Target: t-SNARE coiled-coil homology domain-containing protein from Roseobacter, possibly a single domain of it.

Target sequence: MSKARLSNWGSWQQTRNAIAVNLGYNIESRNRQTPGSAAEQEFSDNIDDLLKSMQVHALSGLRQIDLEIANSTLLEDIAAASRDIKKETDRIKDATDRLDDLTRLVKKLSKLVGLFAGL

Starting nanobody (VHH), numbered sequentially along the chain: EVQLAESGGGLVEPGGSLRLSCAASGRIGSILIMGWGRQAPGKQRELVATITARGYTAYVDSVKGRFTISRDNAKNTVYLQMNSLKPEDTAVYYCNAFSYTPSFNLEESWGQGTQVTVSS

This is the structural model for those sequences.
Amino acid sequence: MSKARLSNWGSWQQTRNAIAVNLGYNIESRNRQTPGSAAEQEFSDNIDDLLKSMQVHALSGLRQIDLEIANSTLLEDIAAASRDIKKETDRIKDATDRLDDLTRLVKKLSKLVGLFAGL
Amino acid sequence: EVQLAESGGGLVEPGGSLRLSCAASGRIGSILIMGWGRQAPGKQRELVATITARGYTAYVDSVKGRFTISRDNAKNTVYLQMNSLKPEDTAVYYCNAFSYTPSFNLEESWGQGTQVTVSS
């Protein structure tokens, strides 16, 4: 019981942290682009999508306290996805050309946030 | 550092309306998301409405269709229009902001709160 509760809240917090770190990566990368360039727009789109994900995720936070008795297999899948996203986020920390990796992470985060919101 | 100042709370009958305001000051250029949370007696604080700098909004289901968040970028102010108020909406309402720091950290700021009471 208590360990499962901490894992659910831990996964929610890990996902929130991953959104925050990926926001930073995209903002830094956008700031290096020529104003008006295609790359600047792609990083801006990623930032917008991450902010939408942060909004949805932040609004879901209260429900996580009430989900500790829910479907344990779904919660395990959420925890695994959260750990995978954290590993990928950490791996690309120092990558020089990160657009494709960052766009992929934005999509993964959006899906994971949707799972938290649907619980 | 971001400072948030709320106003507009009060006592209103069920079905009534109130508009809350929140003025932001300090490092306002770093703000990515502003919003409103509330804390009812005996409950944890919950976010109920958020808005991004580009105007994207999100709401919890319990307030959708009744509450509208908006912003005035020239005044660095966000508003929460609360219509069709219910006794369950009674709470202290807090302005909220997520800001980006130079260290790539998100910083969350909360105002001091304004009381909203919905009662006969």

Every structure here is a prediction, and every verdict on binding is computed from those structures rather than measured.

## Variant 1: A53→G

The binder's A53 sits in CDR2 and has no stable contact with the target. Removing its methyl group is predicted to strengthen binding, and this variant becomes the parent.

G53 makes no stable contact either, and the neighboring R54 and Y56 stop packing against the target's D48, so the contacts do not explain the gain. Glycine permits backbone angles that alanine disfavors, which may help the loop settle.

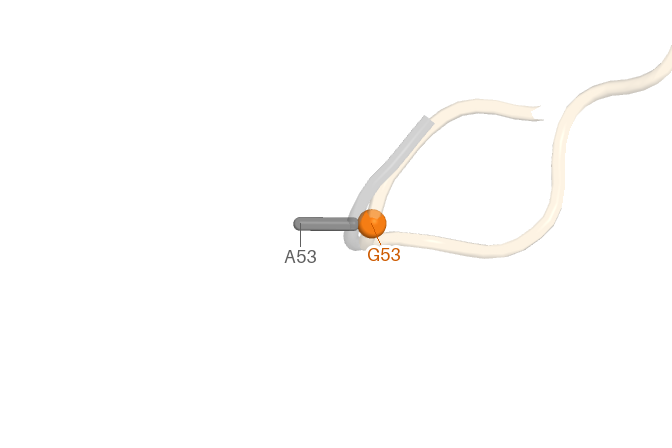
A53→G, with no target residue near enough to draw; in the close-ups, old side chains are gray, new ones orange and target residues blue. The close-ups each come from a single predicted structure, whose polar contacts are dashed; a bond that most other predictions lack is treated as absent in the text.

## Variant 2: R54→N

In the parent, R54 of CDR2 forms a salt bridge with the target's D48. With asparagine in its place, predicted binding is much weaker.

The short, neutral N54 only grazes D48. In CDR3, F98 loses its contact with target M54, while L106 gains one with target R16. The missing charge pair may contribute, but the interface also shifts away from the mutation, and the salt bridge need not be the whole explanation. The parent keeps R54.

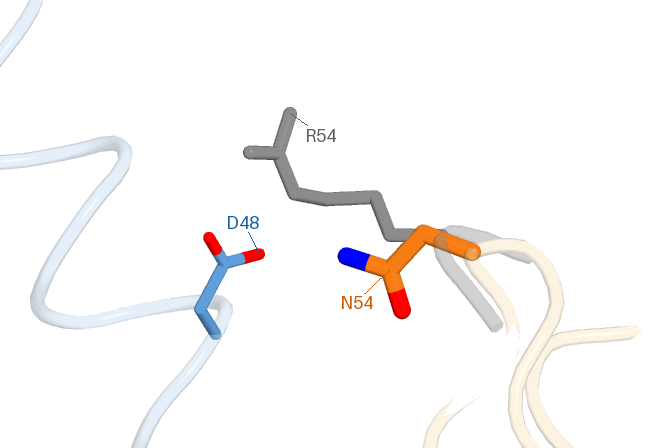
R54→N beside the target's D48.

## Variant 3: R54→S/F104→G

This variant changes two loops. R54 in CDR2 pairs with the target's D48, and F104 in CDR3 lies against the target's G24, Y25 and E28. The result is a predicted loss, and neither mutation is kept.

S54 hydrogen-bonds to D48 in place of the salt bridge, while G104 has no lasting contact. A glycine in a helix, like target G24, leaves an exposed patch that a flat ring can cover, so removing the phenylalanine is a plausible cost. With both mutations made together, however, the loss cannot be assigned to either.

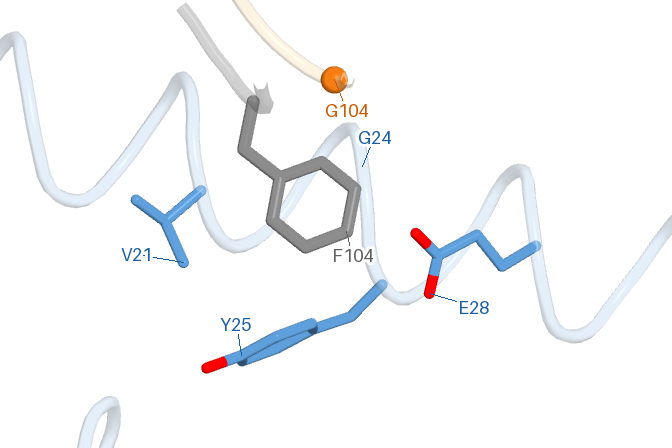
F104→G with the target's V21, G24, Y25 and E28.

## Variant 4: R54→Y

Tyrosine replaces the CDR2 arginine that bridges to the target's D48. The variant is a far poorer predicted binder than the parent and is dropped.

Y54 packs against D48 but has no charge to offer it. CDR3 also loses contacts, between F98 and target M54 and between L106 and target A20. The rigid ring may fit poorly here and disturb how the rest of the nanobody sits.

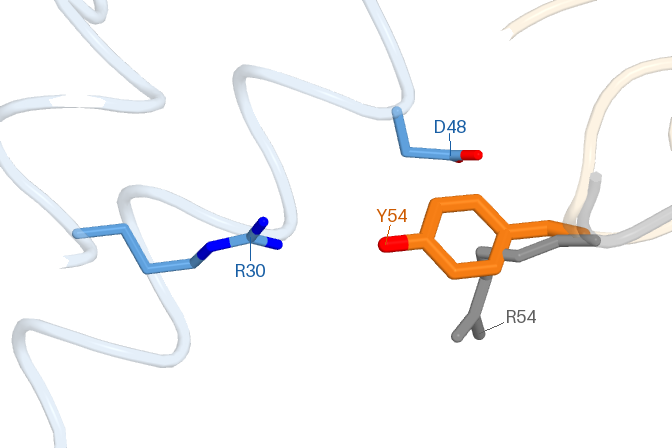
R54→Y with the target's R30 and D48.

## Variant 5: L106→F

The binder's L106, in CDR3, rests on the target's A20, L23 and M54. Predicted binding is stronger with phenylalanine, and the mutation joins G53 in the parent.

F106 packs against A20 and L23, though the contact with M54 is absent from this model. Since it reaches no new residue, any benefit probably comes from fit: a broad ring may cover the hydrophobic surface around the small A20 better than a branched leucine.

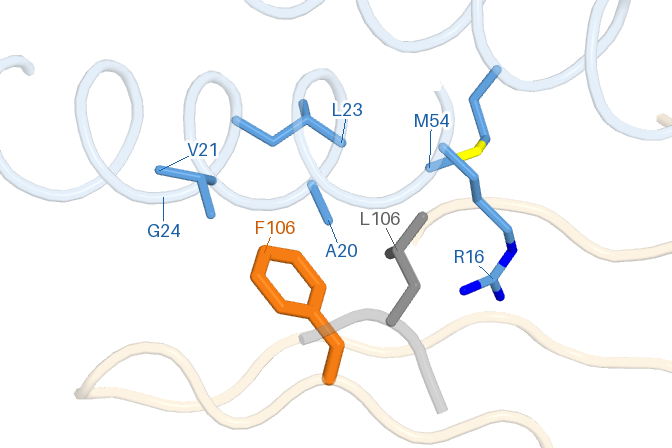
L106→F among the target's R16, A20, V21, L23, G24 and M54.

## Variant 6: R54→G

R54 still forms its salt bridge with the target's D48, and this mutation removes the side chain altogether. The change is predicted to be harmless, but with no gain the parent stays as it is.

G54 has no stable contact with the target, so the salt bridge is dispensable, at least in this parent. Its loss alone is therefore a poor explanation for the asparagine and tyrosine results. Those side chains may carry penalties that glycine avoids, or F106, which those variants lack, may make the interface more forgiving.

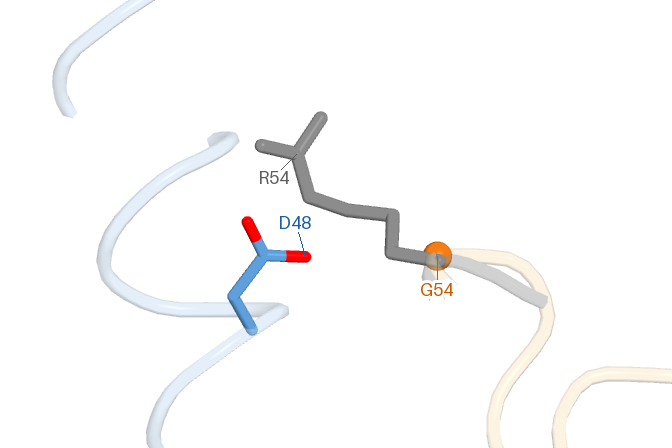
R54→G near the target's D48.

## Variant 7: Y56→Q

Y56 in CDR2 packs against the target's K52, and its backbone hydrogen-bonds to the target's Q55. Glutamine leaves predicted binding about the same and is not adopted.

Q56 retains the backbone bond and exchanges the K52 packing for a hydrogen bond to the backbone of target D48. The binder's R54 also regains its packing on D48. The new contacts may offset the loss of the ring, and the bond to Q55 needs no particular side chain.

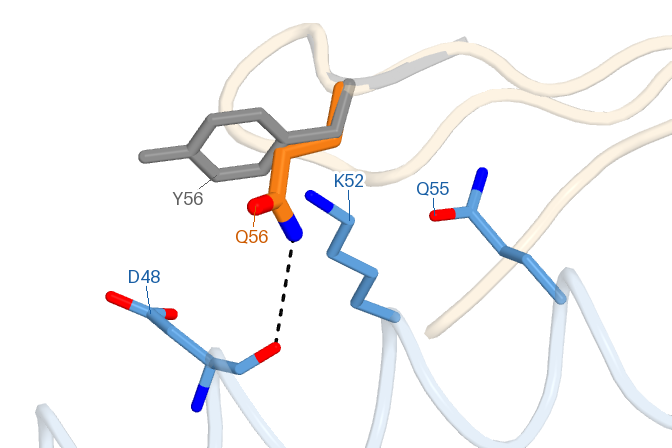
Y56→Q with the target's D48, K52 and Q55.

## Variant 8: A58→V/Y59→M

Both residues lie at the end of CDR2, where A58 contacts the target's Q55 and Y59 just brushes the target's L59. Together the mutations bring neither a predicted gain nor a loss, and the parent is retained.

V58 reaches L59 as well as Q55, while M59 remains marginal. R54 picks up packing on target D48, but the binder's framework V60 loses its contact with L59. One valine appears to take over from another, perhaps with little net change in buried surface.

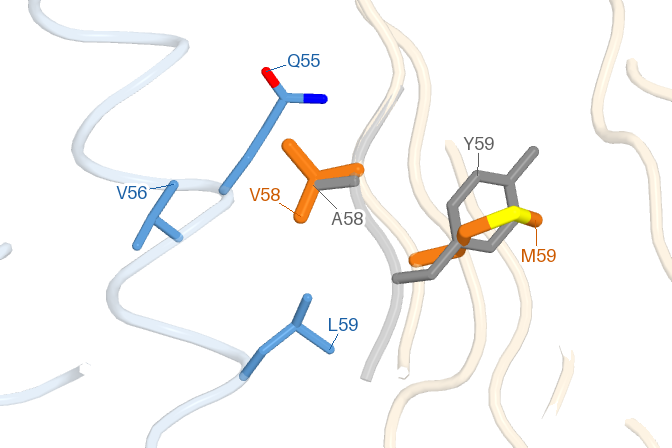
A58→V/Y59→M with the target's Q55, V56 and L59.

## Variant 9: S103→T

S103 in CDR3 makes only glancing contact with the target's E28. Predicted binding is essentially unchanged with threonine, which is not carried forward.

T103 has no stable contact. The position seems to lie at the rim of the interface, where an extra methyl group has little to bury against.

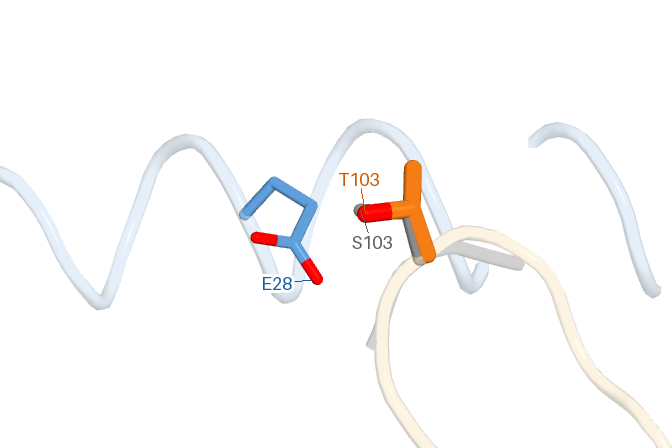
S103→T near the target's E28.

## Variant 10: L32→Y

The binder's L32, in CDR1, packs against the target's L51. Tyrosine here is predicted to be neutral, so the parent keeps leucine.

Y32 holds on to L51 and extends to target I27, which the binder's F106 now also touches. Meanwhile F104 loses contact with target V21 and Y25. The larger ring seems to redistribute the packing without improving it overall.

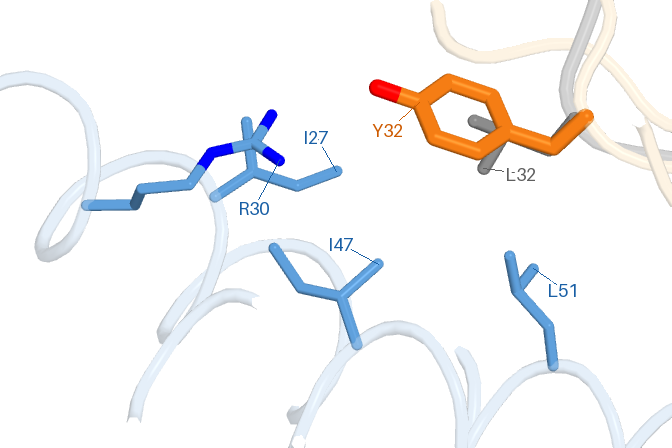
L32→Y with the target's I27, R30, I47 and L51.

## Variant 11: Y56→F/Y100→L

Y56 in CDR2 contacts the target's K52 and makes the backbone bond to its Q55. Y100 in CDR3 lies on the target's G24 and I27 and hydrogen-bonds to its E28. Replacing both tyrosines gives a predicted gain, and both mutations enter the parent.

F56 keeps the tyrosine's contacts and adds packing on D48. L100 gives up G24, I27 and E28 and settles on A20 and L23, the patch that F106 also occupies. Elsewhere, the binder's R54, F98 and F106 gain packing on target D48, A58 and R16, respectively, while its T50 loses a backbone hydrogen bond to Q55.

A tighter hydrophobic cluster around A20 and L23 could outweigh the lost polar bonds. Neither mutation is tested alone, though, so the credit belongs to the pair.

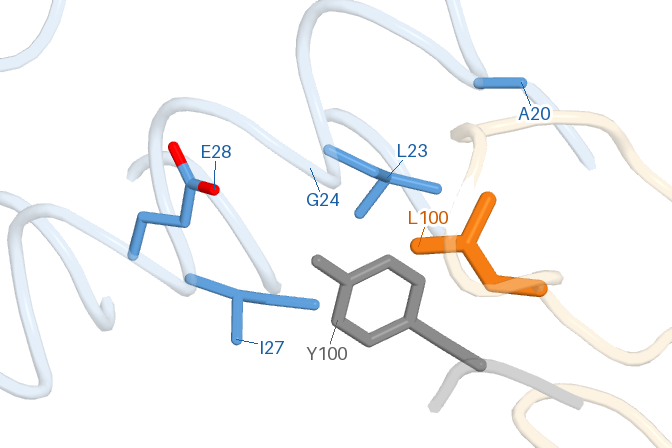
Y100→L with the target's A20, L23, G24, I27 and E28.

## Variant 12: S30→G/F104→W

S30 in CDR1 has no stable target contact, while F104 in CDR3 covers the target's V21, G24, Y25 and E28. The variant is about as good a predicted binder as the parent and does not replace it.

G30 likewise stays off the target, and W104 covers the same residues as phenylalanine. The site appears to have room for a larger ring without offering it anything more to grip.

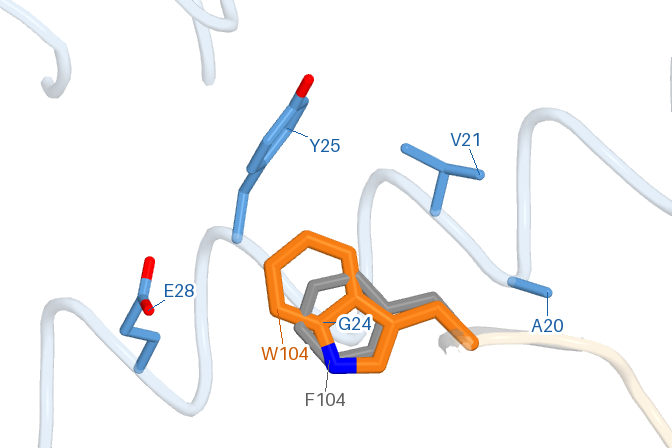
F104→W, made alongside S30→G, with the target's A20, V21, G24, Y25 and E28.

## Variant 13: L100→W

The parent's L100 in CDR3 sits against the target's A20 and L23. Tryptophan is predicted to weaken binding, so leucine stays.

W100 leaves that patch and packs on I27, which the original tyrosine also touched. Other CDR3 contacts disappear: F98 with target A58, F104 with V21, and F106 with R16. The bulky ring probably cannot fit where leucine does and displaces the surrounding loop.

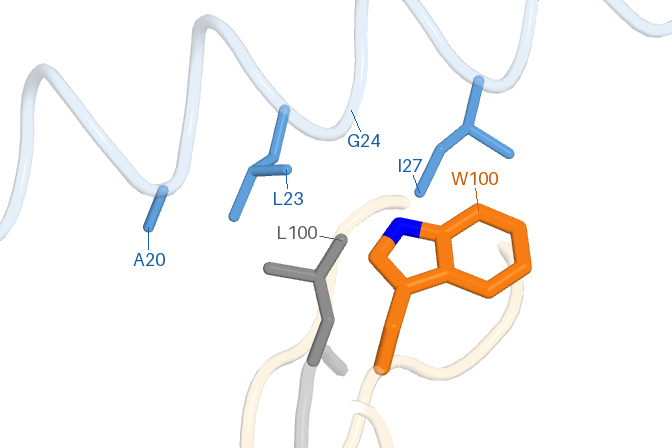
L100→W with the target's A20, L23, G24 and I27.

## Variant 14: F104→W

Here the CDR3 ring over the target's V21, G24, Y25 and E28 is enlarged with no accompanying mutation. Predicted binding holds steady, and the parent keeps F104.

W104 preserves those contacts, although the binder's L100 no longer touches target L23. With the mutation isolated, the two aromatic residues look interchangeable, probably because either supplies enough flat surface to cover G24.

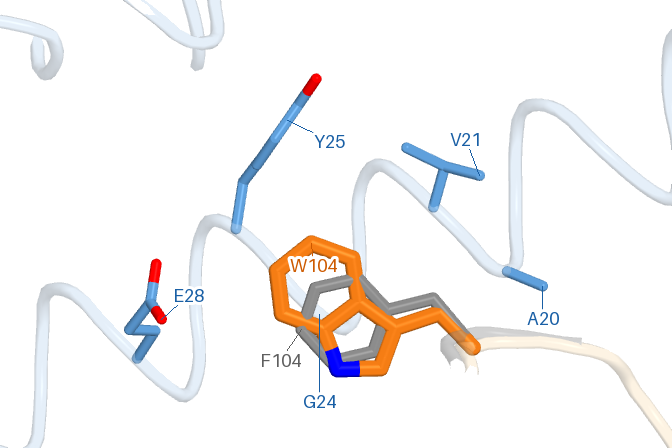
F104→W alone, with the target's A20, V21, G24, Y25 and E28.

## Variant 15: R54→K

In the current parent, R54 of CDR2 both packs against the target's D48 and forms a salt bridge with it. Swapping in lysine is predicted to be harmless, though no improvement, and arginine remains.

K54 reproduces both interactions and adds a hydrogen bond to target S44. A long, flexible, positive side chain evidently fits in either form. The extra bond may be worth little because water competes for such polar groups.

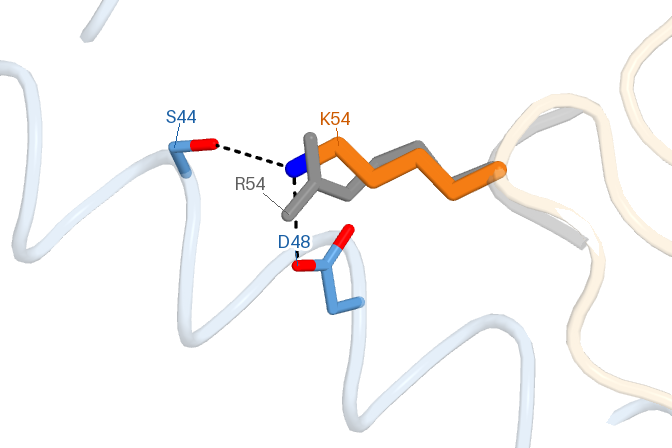
R54→K with the target's S44 and D48.

## Variant 16: S99→T/F104→W

Both positions are in CDR3. S99 makes no stable contact, and F104 lies on the target's V21, G24, Y25 and E28. Predicted binding is comparable to the parent's, and neither mutation is kept.

T99 also stays clear of the target, W104 matches the phenylalanine's contacts, and the binder's T50 regains its backbone hydrogen bond to target Q55. Because F104→W is neutral alone, the threonine probably has little effect either.

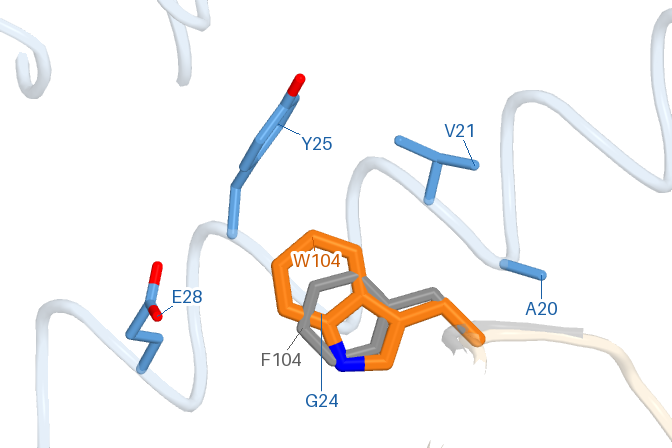
F104→W, made alongside S99→T, with the target's A20, V21, G24, Y25 and E28.

## Final design

The best design is variant 11, which carries A53→G/Y56→F/Y100→L/L106→F. Its predicted binding is much stronger than that of the starting nanobody, and its interface is modelled with confidence.

Final sequence: EVQLAESGGGLVEPGGSLRLSCAASGRIGSILIMGWGRQAPGKQRELVATITGRGFTAYVDSVKGRFTISRDNAKNTVYLQMNSLKPEDTAVYYCNAFSLTPSFNFEESWGQGTQVTVSS

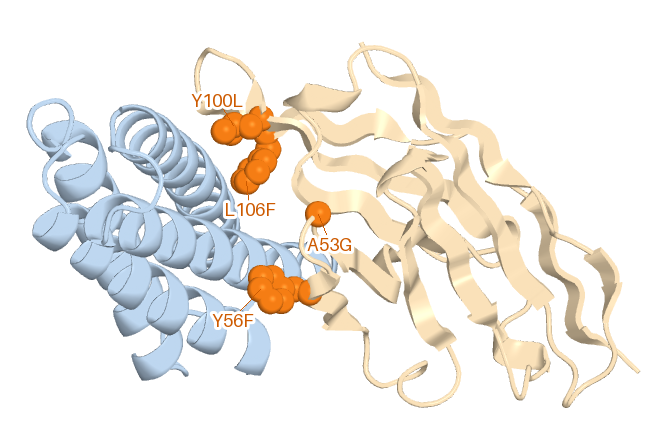
The whole final complex, with the target pale blue, the binder pale orange and the side chains that differ from the start as orange spheres.

## What the target favors

The predictions favor hydrophobic CDR3 side chains on the target's helical stretch from R16 to E28. Phenylalanine does better than leucine at binder position 106, and in the final model it touches target R16, I19, A20, L23 and M54. A compact leucine at 100 shares the A20/L23 patch, although its advantage is seen only together with F56. At 104, either phenylalanine or tryptophan covers the surface around G24.

The target's stretch from D48 to L59 carries the rest of the interface. The binder's L32, I33, L47, V60 and F98 pack across target L51, M54, A58 and L59, while its T50 and the backbone of F56 hydrogen-bond to Q55. Of these nonpolar and polar contacts, only positions 32 and 56 are varied, and both accept substitutes. The salt bridge from binder E108 to target R16 is also untested. In CDR2, the predictions prefer glycine to alanine at 53 and accept arginine, lysine or glycine at 54, opposite target D48.

They disfavor asparagine or tyrosine at binder position 54, tryptophan at 100, and the combination of S54 with G104. Small changes at the peripheral positions 30, 99 and 103 bring no predicted gain, nor does extra bulk at 32, 58 or 104.